Side-chain changes in a minibinder against the abasic site processing protein

An arginine projecting from a strand was the most distinctive residue of this site on the target, the abasic site processing protein. The site also included the N-terminal methionine and a loop rich in tryptophan and proline.

Target sequence: MCGRFAQYRSRDDYFAALGIASDEITHDSQPIGRYNVAPGTRVLLLNARAGSLSLDPVHWGYAPGWWQKPPLINARSETAASGRMFASLWQHGRAIVMADGWYEWQREGSHKQPWFLYHHSREPLFFAAIGNAPYDKANDQEGFVIVTAASDKGLVDIHDRWPLVLTPDAALAWLDPATTADEACDLAHKGARKADEFHWHPVSTAVGNPKNQGADLIKESAPAD

Starting binder, 63 residues: SFEARLKGYPPEVVRRGKKILRKYVARGEDEFAFYFLLELYGLVSQGTPDEELSKFLKAYEKD

Computed backbone of the complex, before any changes:
């Protein structure tokens, strides 16, 4: 499950990691500077839904009109392509979240220890996402979700799910309008970063409050008592 | 089982969550049981206030 992440680099840094020319998208040169991105906020998404690469702010959360429950923030890669909830977005709404790491909470009884997870080389991460980007108010279903990959352990194990982190080449293929829904299913399997590419360390419980921001949030700290 | 995923949660969450999970499993709607667990994990791990967490549970109970 991915419910919190960091997106603090400049857009140029993310584009360089993808092999995209910096002048391909008009953009602000300043670092994005978000160390604690939470559900319900607007997130810059890389997409090609309108026929060219674009970087658009989109609400993190998705609730189609028939969904009378709180918005969802993740989709399962195993079922999203064929399920009622996400099949249309899998086919027509593939996007990328540019990120620098994400947070996971380790539960041991009543104790919750947050950890920051990042690529061992400190390179950017590219989360597979699906959503309505750019947003069209005529459809009234603004929003996106981050795609997650399942563990092969047990029938359902929510604690073994990570964001689907694509390699740069797989991320570009994921965005490509010519990529079919079946090819996107192959990308979700074969284009994923391997778990052994990531490092993680404990961070301050301050990250739990989404109003807390700043570079100190990703710094290693002693596990909470 | 789905219910095992609620171990260690607050007692009120466990009680209401088990009823929600049994409902979706009985309907053959395992995907909705999974969405419920995914969203619940996020809310509990972030220390969501009990009143807000109860509103979340109520939305799933009404489904």
């Amino acid at each position: 499950m991915c419910g919190r992440f960091a997106q603090y680099r400049s857009r140029d840094d993310y584009f360089a990691a993808l092999g995209i020319a910096s002048d391909e998208i008009t953009h602000d040169s300043q670092p994005i500077g978000r160390y604690n991105v939470a559900p319900g906020t607007r997130v810059l998404l890389l997409n090609a839904r309108a026929g060219s690469l674009s970087l658009d702010p989109v609400h993190w959360g998705y609730a189609p009109g028939w969904w009378q429950k709180p918005p969802l923030i993740n989709a399962r890669s195993e079922t999203a392509a064929s399920g009622r909830m996400f099949a249309s977005l899998w086919q027509h709404g593939r996007a990328i979240v540019m990120a620098d790491g994400w947070y996971e909470w380790q539960r041991e009884g009543s104790h919750k220890q947050p950890w920051f997870l990042y690529h061992h080389s400190r390179e950017p991460l590219f989360f597979a996402a699906i959503g309505n980007a750019p947003y069209d108010k005529a459809n009234d279903q603004e929003g996106f979700v981050i795609v997650t990959a399942a563990s092969d352990k047990g029938l359902v194990d929510i604690h073994d799910r990570w964001p689907l982190v694509l390699t740069p080449d797989a991320a570009l293929a994921w965005l490509d309008p010519a990529t079919t829904a079946d090819e996107a299913c192959d990308l979700a399997h074969k284009g994923a970063r391997k778990a052994d590419e990531f490092h993680w360390h404990p961070v301050s419980t301050a990250v739990g409050n989404p109003k807390n921001q700043g570079a100190d949030l990703i710094k290693e700290s002693a596990p909470a008592d | 089982s789905f219910e095992a995923r609620l171990k260690g949660y607050p007692p009120e969450v466990v009680r209401r969550g088990k009823k929600i999970l049994r409902k979706y499993v009985a309907r053959g709607e395992d995907e909705f049981a999974f969405y419920f667990l995914l969203e619940l994990y996020g809310l509990v791990s972030q220390g969501t206030p009990d009143e807000e967490l109860s509103k979340f549970l109520k939305a799933y109970e009404k489904d």

All structures and binding changes here were computed, not measured. Each mutant was compared with the parent sequence, meaning the best design up to that point.

1. Phe32Val shrank a helix 3 residue that lay against target Trp66 and Trp67. With this mutation, the complex was predicted to be about as stable as before, and Phe32 stayed. Valine still reached target Trp67, suggesting that the second tryptophan contact was dispensable.

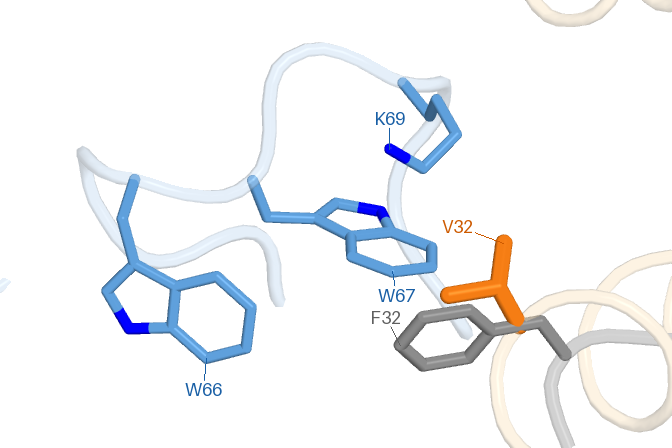
Phe32Val, with the old side chain gray, the new one orange, and target Trp66, Trp67 and Lys69 blue. In every panel, a dashed line is a polar contact in that particular model; a bond that most other predictions lack is treated as absent in the text.

2. Tyr60Phe removed the hydroxyl from a helix 4 residue resting on target Lys69. The prediction amounted to a neutral change, so Tyr60 remained. Phenylalanine touched target Trp67, Lys69 and Pro70, and the hydroxyl apparently added little.

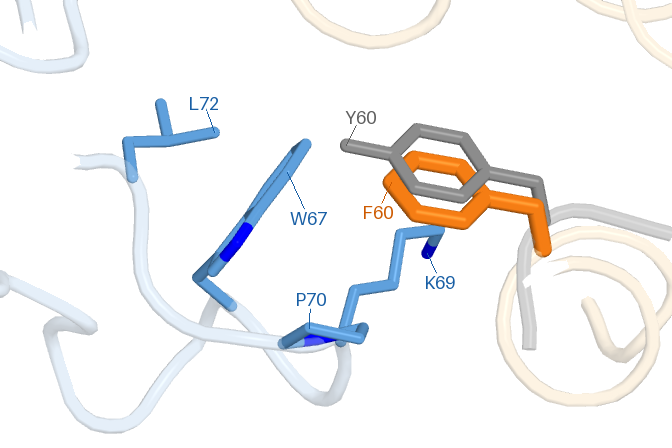
Tyr60Phe beside target Trp67, Lys69 and Pro70.

3. Glu39Met replaced a helix 3 glutamate that touched target Leu72 and hydrogen-bonded to the backbone of target Ile73. Weaker binding was computed, and the mutant was dropped. Its pose was uncertain, but methionine probably could not stand in for the carboxylate as a hydrogen-bond acceptor.

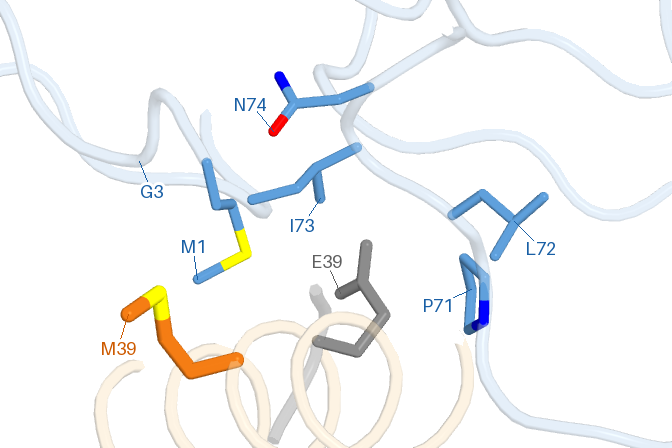
Glu39Met near target Leu72, Ile73 and Asn74.

4. Leu6Phe enlarged a helix 1 residue with no consistent target contact. It seemed to leave predicted affinity intact and was not kept. Phenylalanine also stayed off the target, and new contacts elsewhere, including binder Tyr35 with target Arg76, brought no clear benefit.

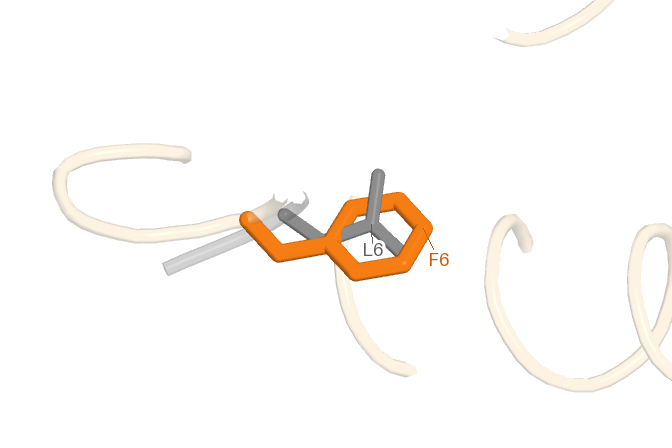
Leu6Phe, with no target residue near enough to draw.

5. Glu31Gln neutralized a helix 3 residue that formed a salt bridge with target Arg76 and a hydrogen bond with target Thr79. In the model, the mutant appeared worse at binding and was set aside. It could not be placed reliably, so the missing negative charge was only a likely cause.

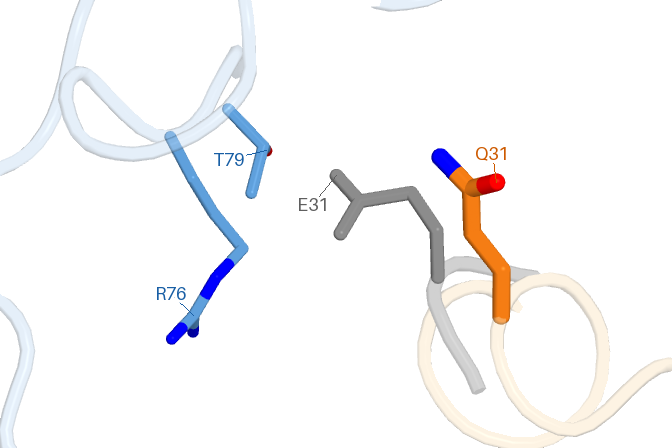
Glu31Gln beside target Arg76 and Thr79.

6. Glu31Ser put a short, uncharged side chain in place of that same partner of target Arg76 and Thr79. The resulting complex was expected to be far less stable, and Glu31 stayed. No dependable pose emerged. Serine gave up reach as well as charge, which may explain why it fared worse than glutamine.

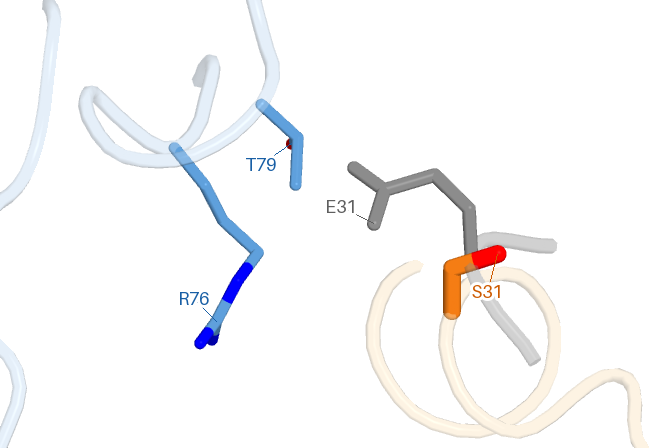
Glu31Ser beside target Arg76 and Thr79.

7. Tyr60Gln exchanged the ring lying on target Lys69 for a flexible amide. The predicted result was a large setback, and the mutation was discarded. Its contacts could not be trusted, but the tolerance for phenylalanine suggested that the ring's nonpolar surface mattered.

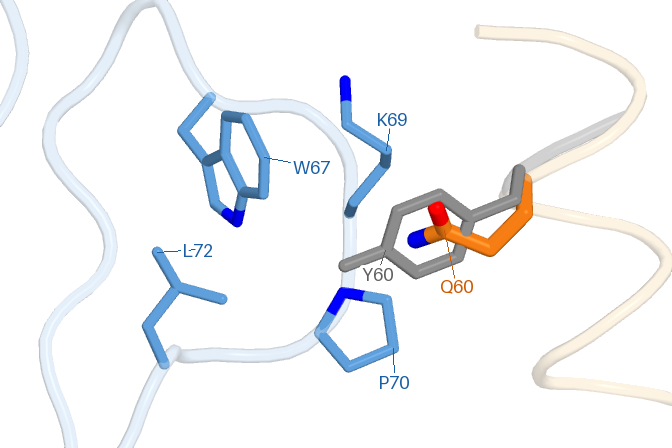
Tyr60Gln laid onto the parent's pose, with target Trp67, Lys69 and Pro70.

8. Gly42Val added a side chain to helix 3 where glycine only grazed target Met1. Much tighter binding was computed, and this became the parent sequence. Valine nestled against target Gly3 and Ile73, probably filling an empty space. Binder Tyr35 also gained contacts with target Trp67 and Met85, while binder Arg5 formed a salt bridge with target Asp160.

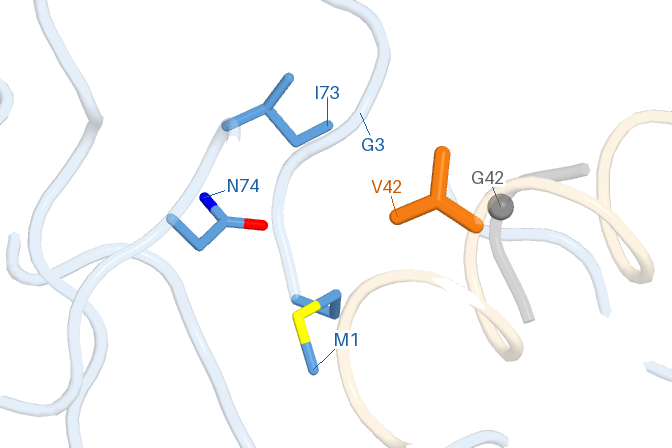
Gly42Val among target Met1, Gly3, Ile73 and Asn74.

9. Gln46Met removed a helix 3 amide that hydrogen-bonded to target Arg4 and the target Gly3 backbone while leaning on target Trp105. It seemed to diminish predicted affinity, so Gln46 remained. Methionine touched target Arg4 and Pro39, which apparently did not repay the lost hydrogen bonds. Binder Glu31 also let go of target Arg76 and Thr79.

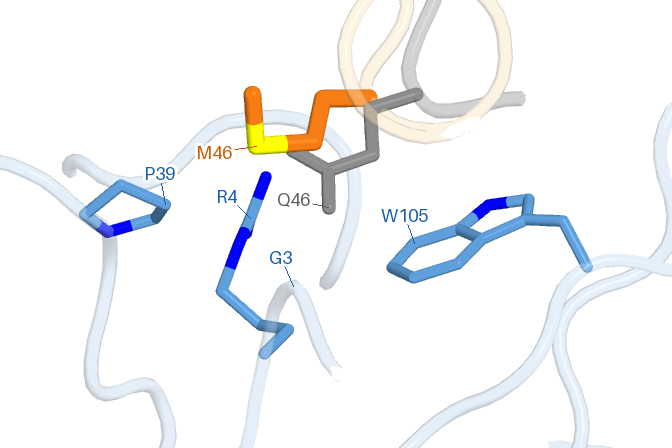
Gln46Met with target Gly3, Arg4, Pro39 and Trp105.

10. Phe34Asp put an acid where a helix 3 ring had rested on target Arg76. In the model, the mutant appeared far better at binding and became the parent sequence. Aspartate formed a salt bridge with that arginine, a charge pairing that likely suited it better than the ring. The gain came even though binder Glu31 and Arg5 lost their salt bridges, with Arg5 now near the like-charged target Arg76.

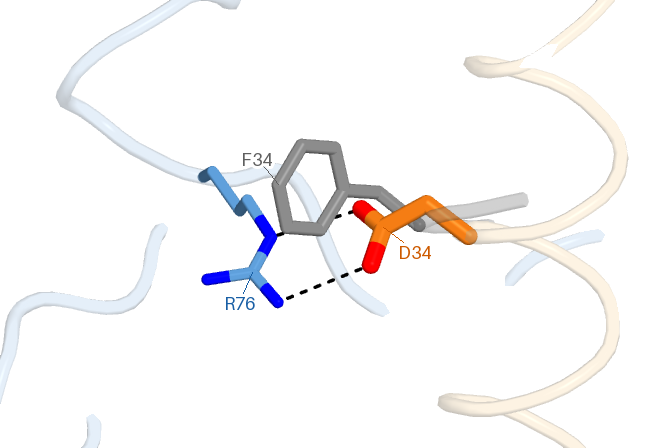
Phe34Asp facing target Arg76.

11. Ala59Gln lengthened a helix 4 residue sitting against target Pro70. With glutamine there, the complex was predicted to be far less stable, and Ala59 stayed. The proline contact persisted, so the contacts did not explain the drop.

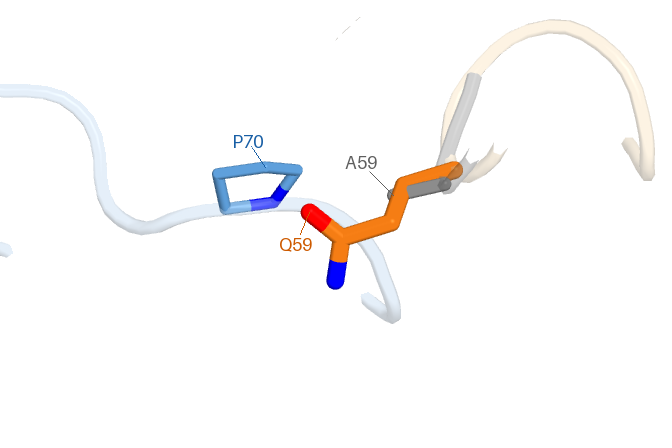
Ala59Gln beside target Pro70.

12. Leu38Asp placed another acid on helix 3, replacing a leucine that touched target Met1 and Arg76. The prediction was an improvement, and the mutation joined the parent sequence. Aspartate kept the methionine contact and formed a salt bridge with the arginine, plausibly matching its positive charge better than leucine could.

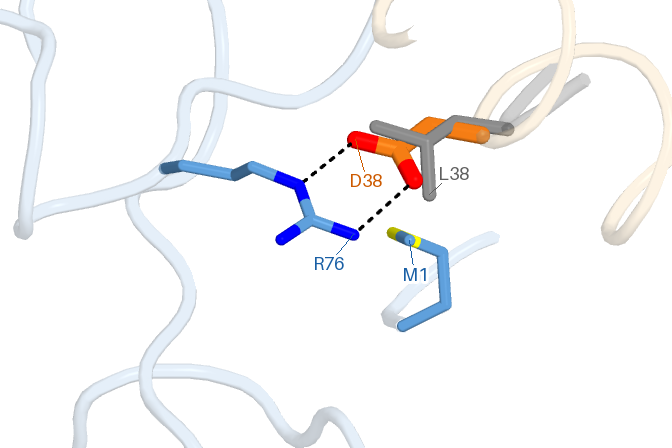
Leu38Asp with target Met1 and Arg76.

13. Asp38Phe substituted a ring for the aspartate that touched target Met1 and paired with target Arg76. Much weaker binding was computed, and the mutant was dropped. Only the methionine contact survived. Unlike leucine, phenylalanine missed the arginine altogether, perhaps adding to the cost of the lost charge.

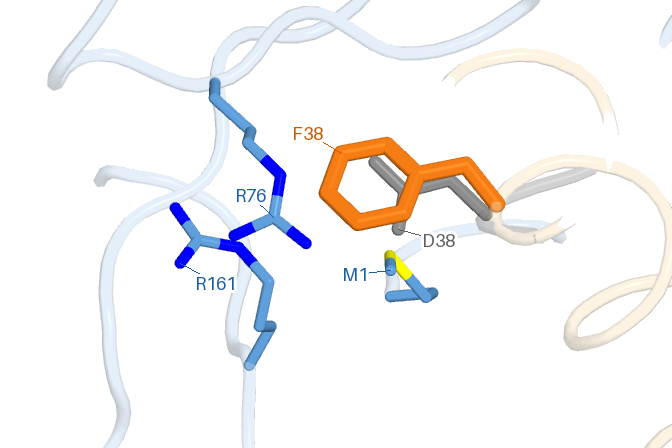
Asp38Phe near target Met1, Arg76 and Arg161.

14. Asp38Glu extended the same acid, still engaged with target Met1 and Arg76, by one methylene. This seemed to reduce modelled affinity, so Asp38 stayed. Glutamate kept both partners and the salt bridge, leaving no clear explanation in the contacts. The longer chain may have been costlier to hold in place.

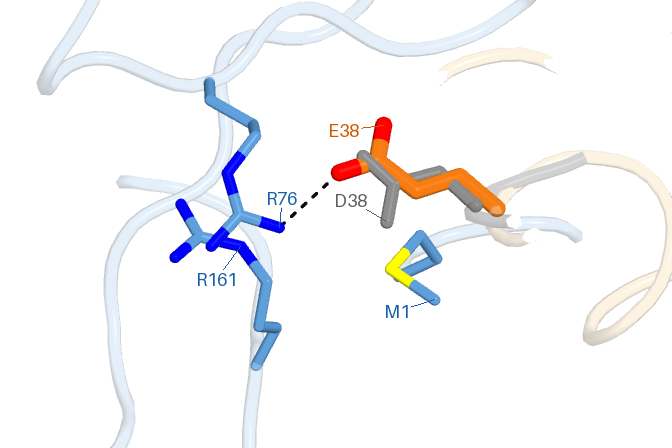
Asp38Glu near target Met1, Arg76 and Arg161.

15. Tyr35Arg replaced a helix 3 ring seated among target Trp67, Leu72, Met85 and Phe86. The modelled mutant appeared worse at binding and was not kept. Arginine reached only the first two, and binder Phe32 lost target Trp67. A flexible, charged side chain probably covered this hydrophobic patch less well.

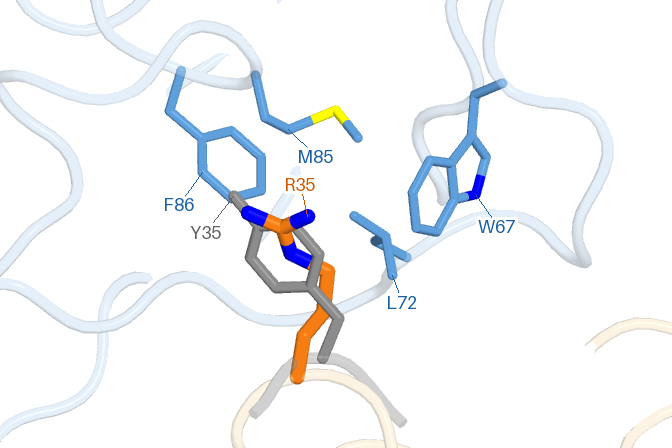
Tyr35Arg among target Trp67, Leu72, Met85 and Phe86.

16. Tyr60Ala cut away a ring that by then touched both target Trp67 and Lys69. Without it, the complex was expected to be less stable, and Tyr60 remained. Alanine merely brushed the lysine, and binder Tyr35 lost the tryptophan, again suggesting a need for aromatic bulk at position 60.

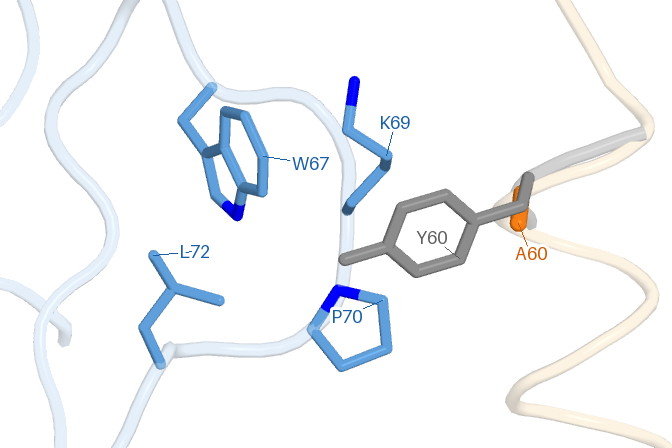
Tyr60Ala beside target Trp67, Lys69 and Pro70.

17. Tyr24Ala trimmed a helix 2 residue that only skimmed target Lys69. The change was predicted to be neutral and was not carried forward. Alanine made no lasting target contact, consistent with a peripheral position.

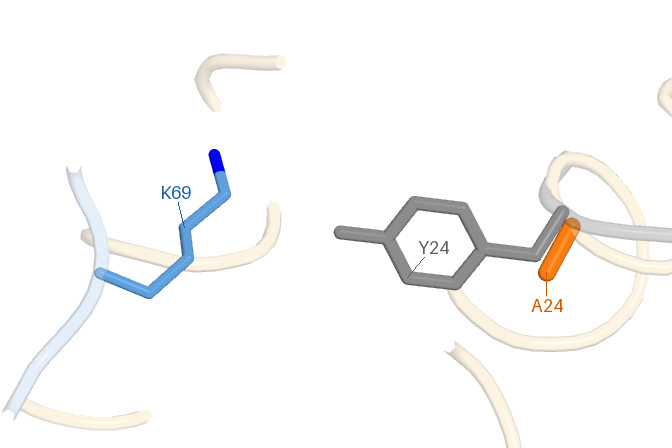
Tyr24Ala with target Lys69.

The best design overall was mutant 12, carrying Gly42Val, Phe34Asp and Leu38Asp. It was predicted to bind far better than the start, with a confidently modelled interface.

Final sequence: SFEARLKGYPPEVVRRGKKILRKYVARGEDEFADYFLDELYVLVSQGTPDEELSKFLKAYEKD

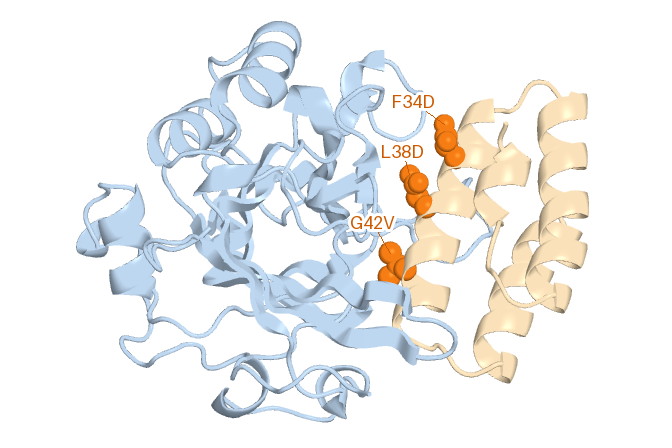
The final complex, with the target pale blue, the binder pale orange, and side chains that differ from the start as orange spheres.

For this target, the predictions favored an interface carried by binder helix 3, with negative charge facing target Arg76. Aspartate beat phenylalanine at position 34, and beat leucine, phenylalanine and glutamate at 38. The arginine's partner shifted along the way: binder Glu31 mattered early, Asp34 took over, and only Asp38 held the salt bridge in the final model.

Elsewhere on the binder, the predictions favored a compact hydrophobic valine at 42, tyrosine at 35 against the hydrophobic patch, and Glu39 and Gln46 for hydrogen bonds to the target backbone. On helix 4 they preferred a small alanine at 59 and an aromatic ring at 60. Positions 6, 24 and 32 tolerated the one mutation tried at each. The changes to avoid, by these predictions, were removing the acid paired with target Arg76, trading hydrogen-bonding side chains for methionine, putting glutamine at 59, and giving up the rings at 35 and 60.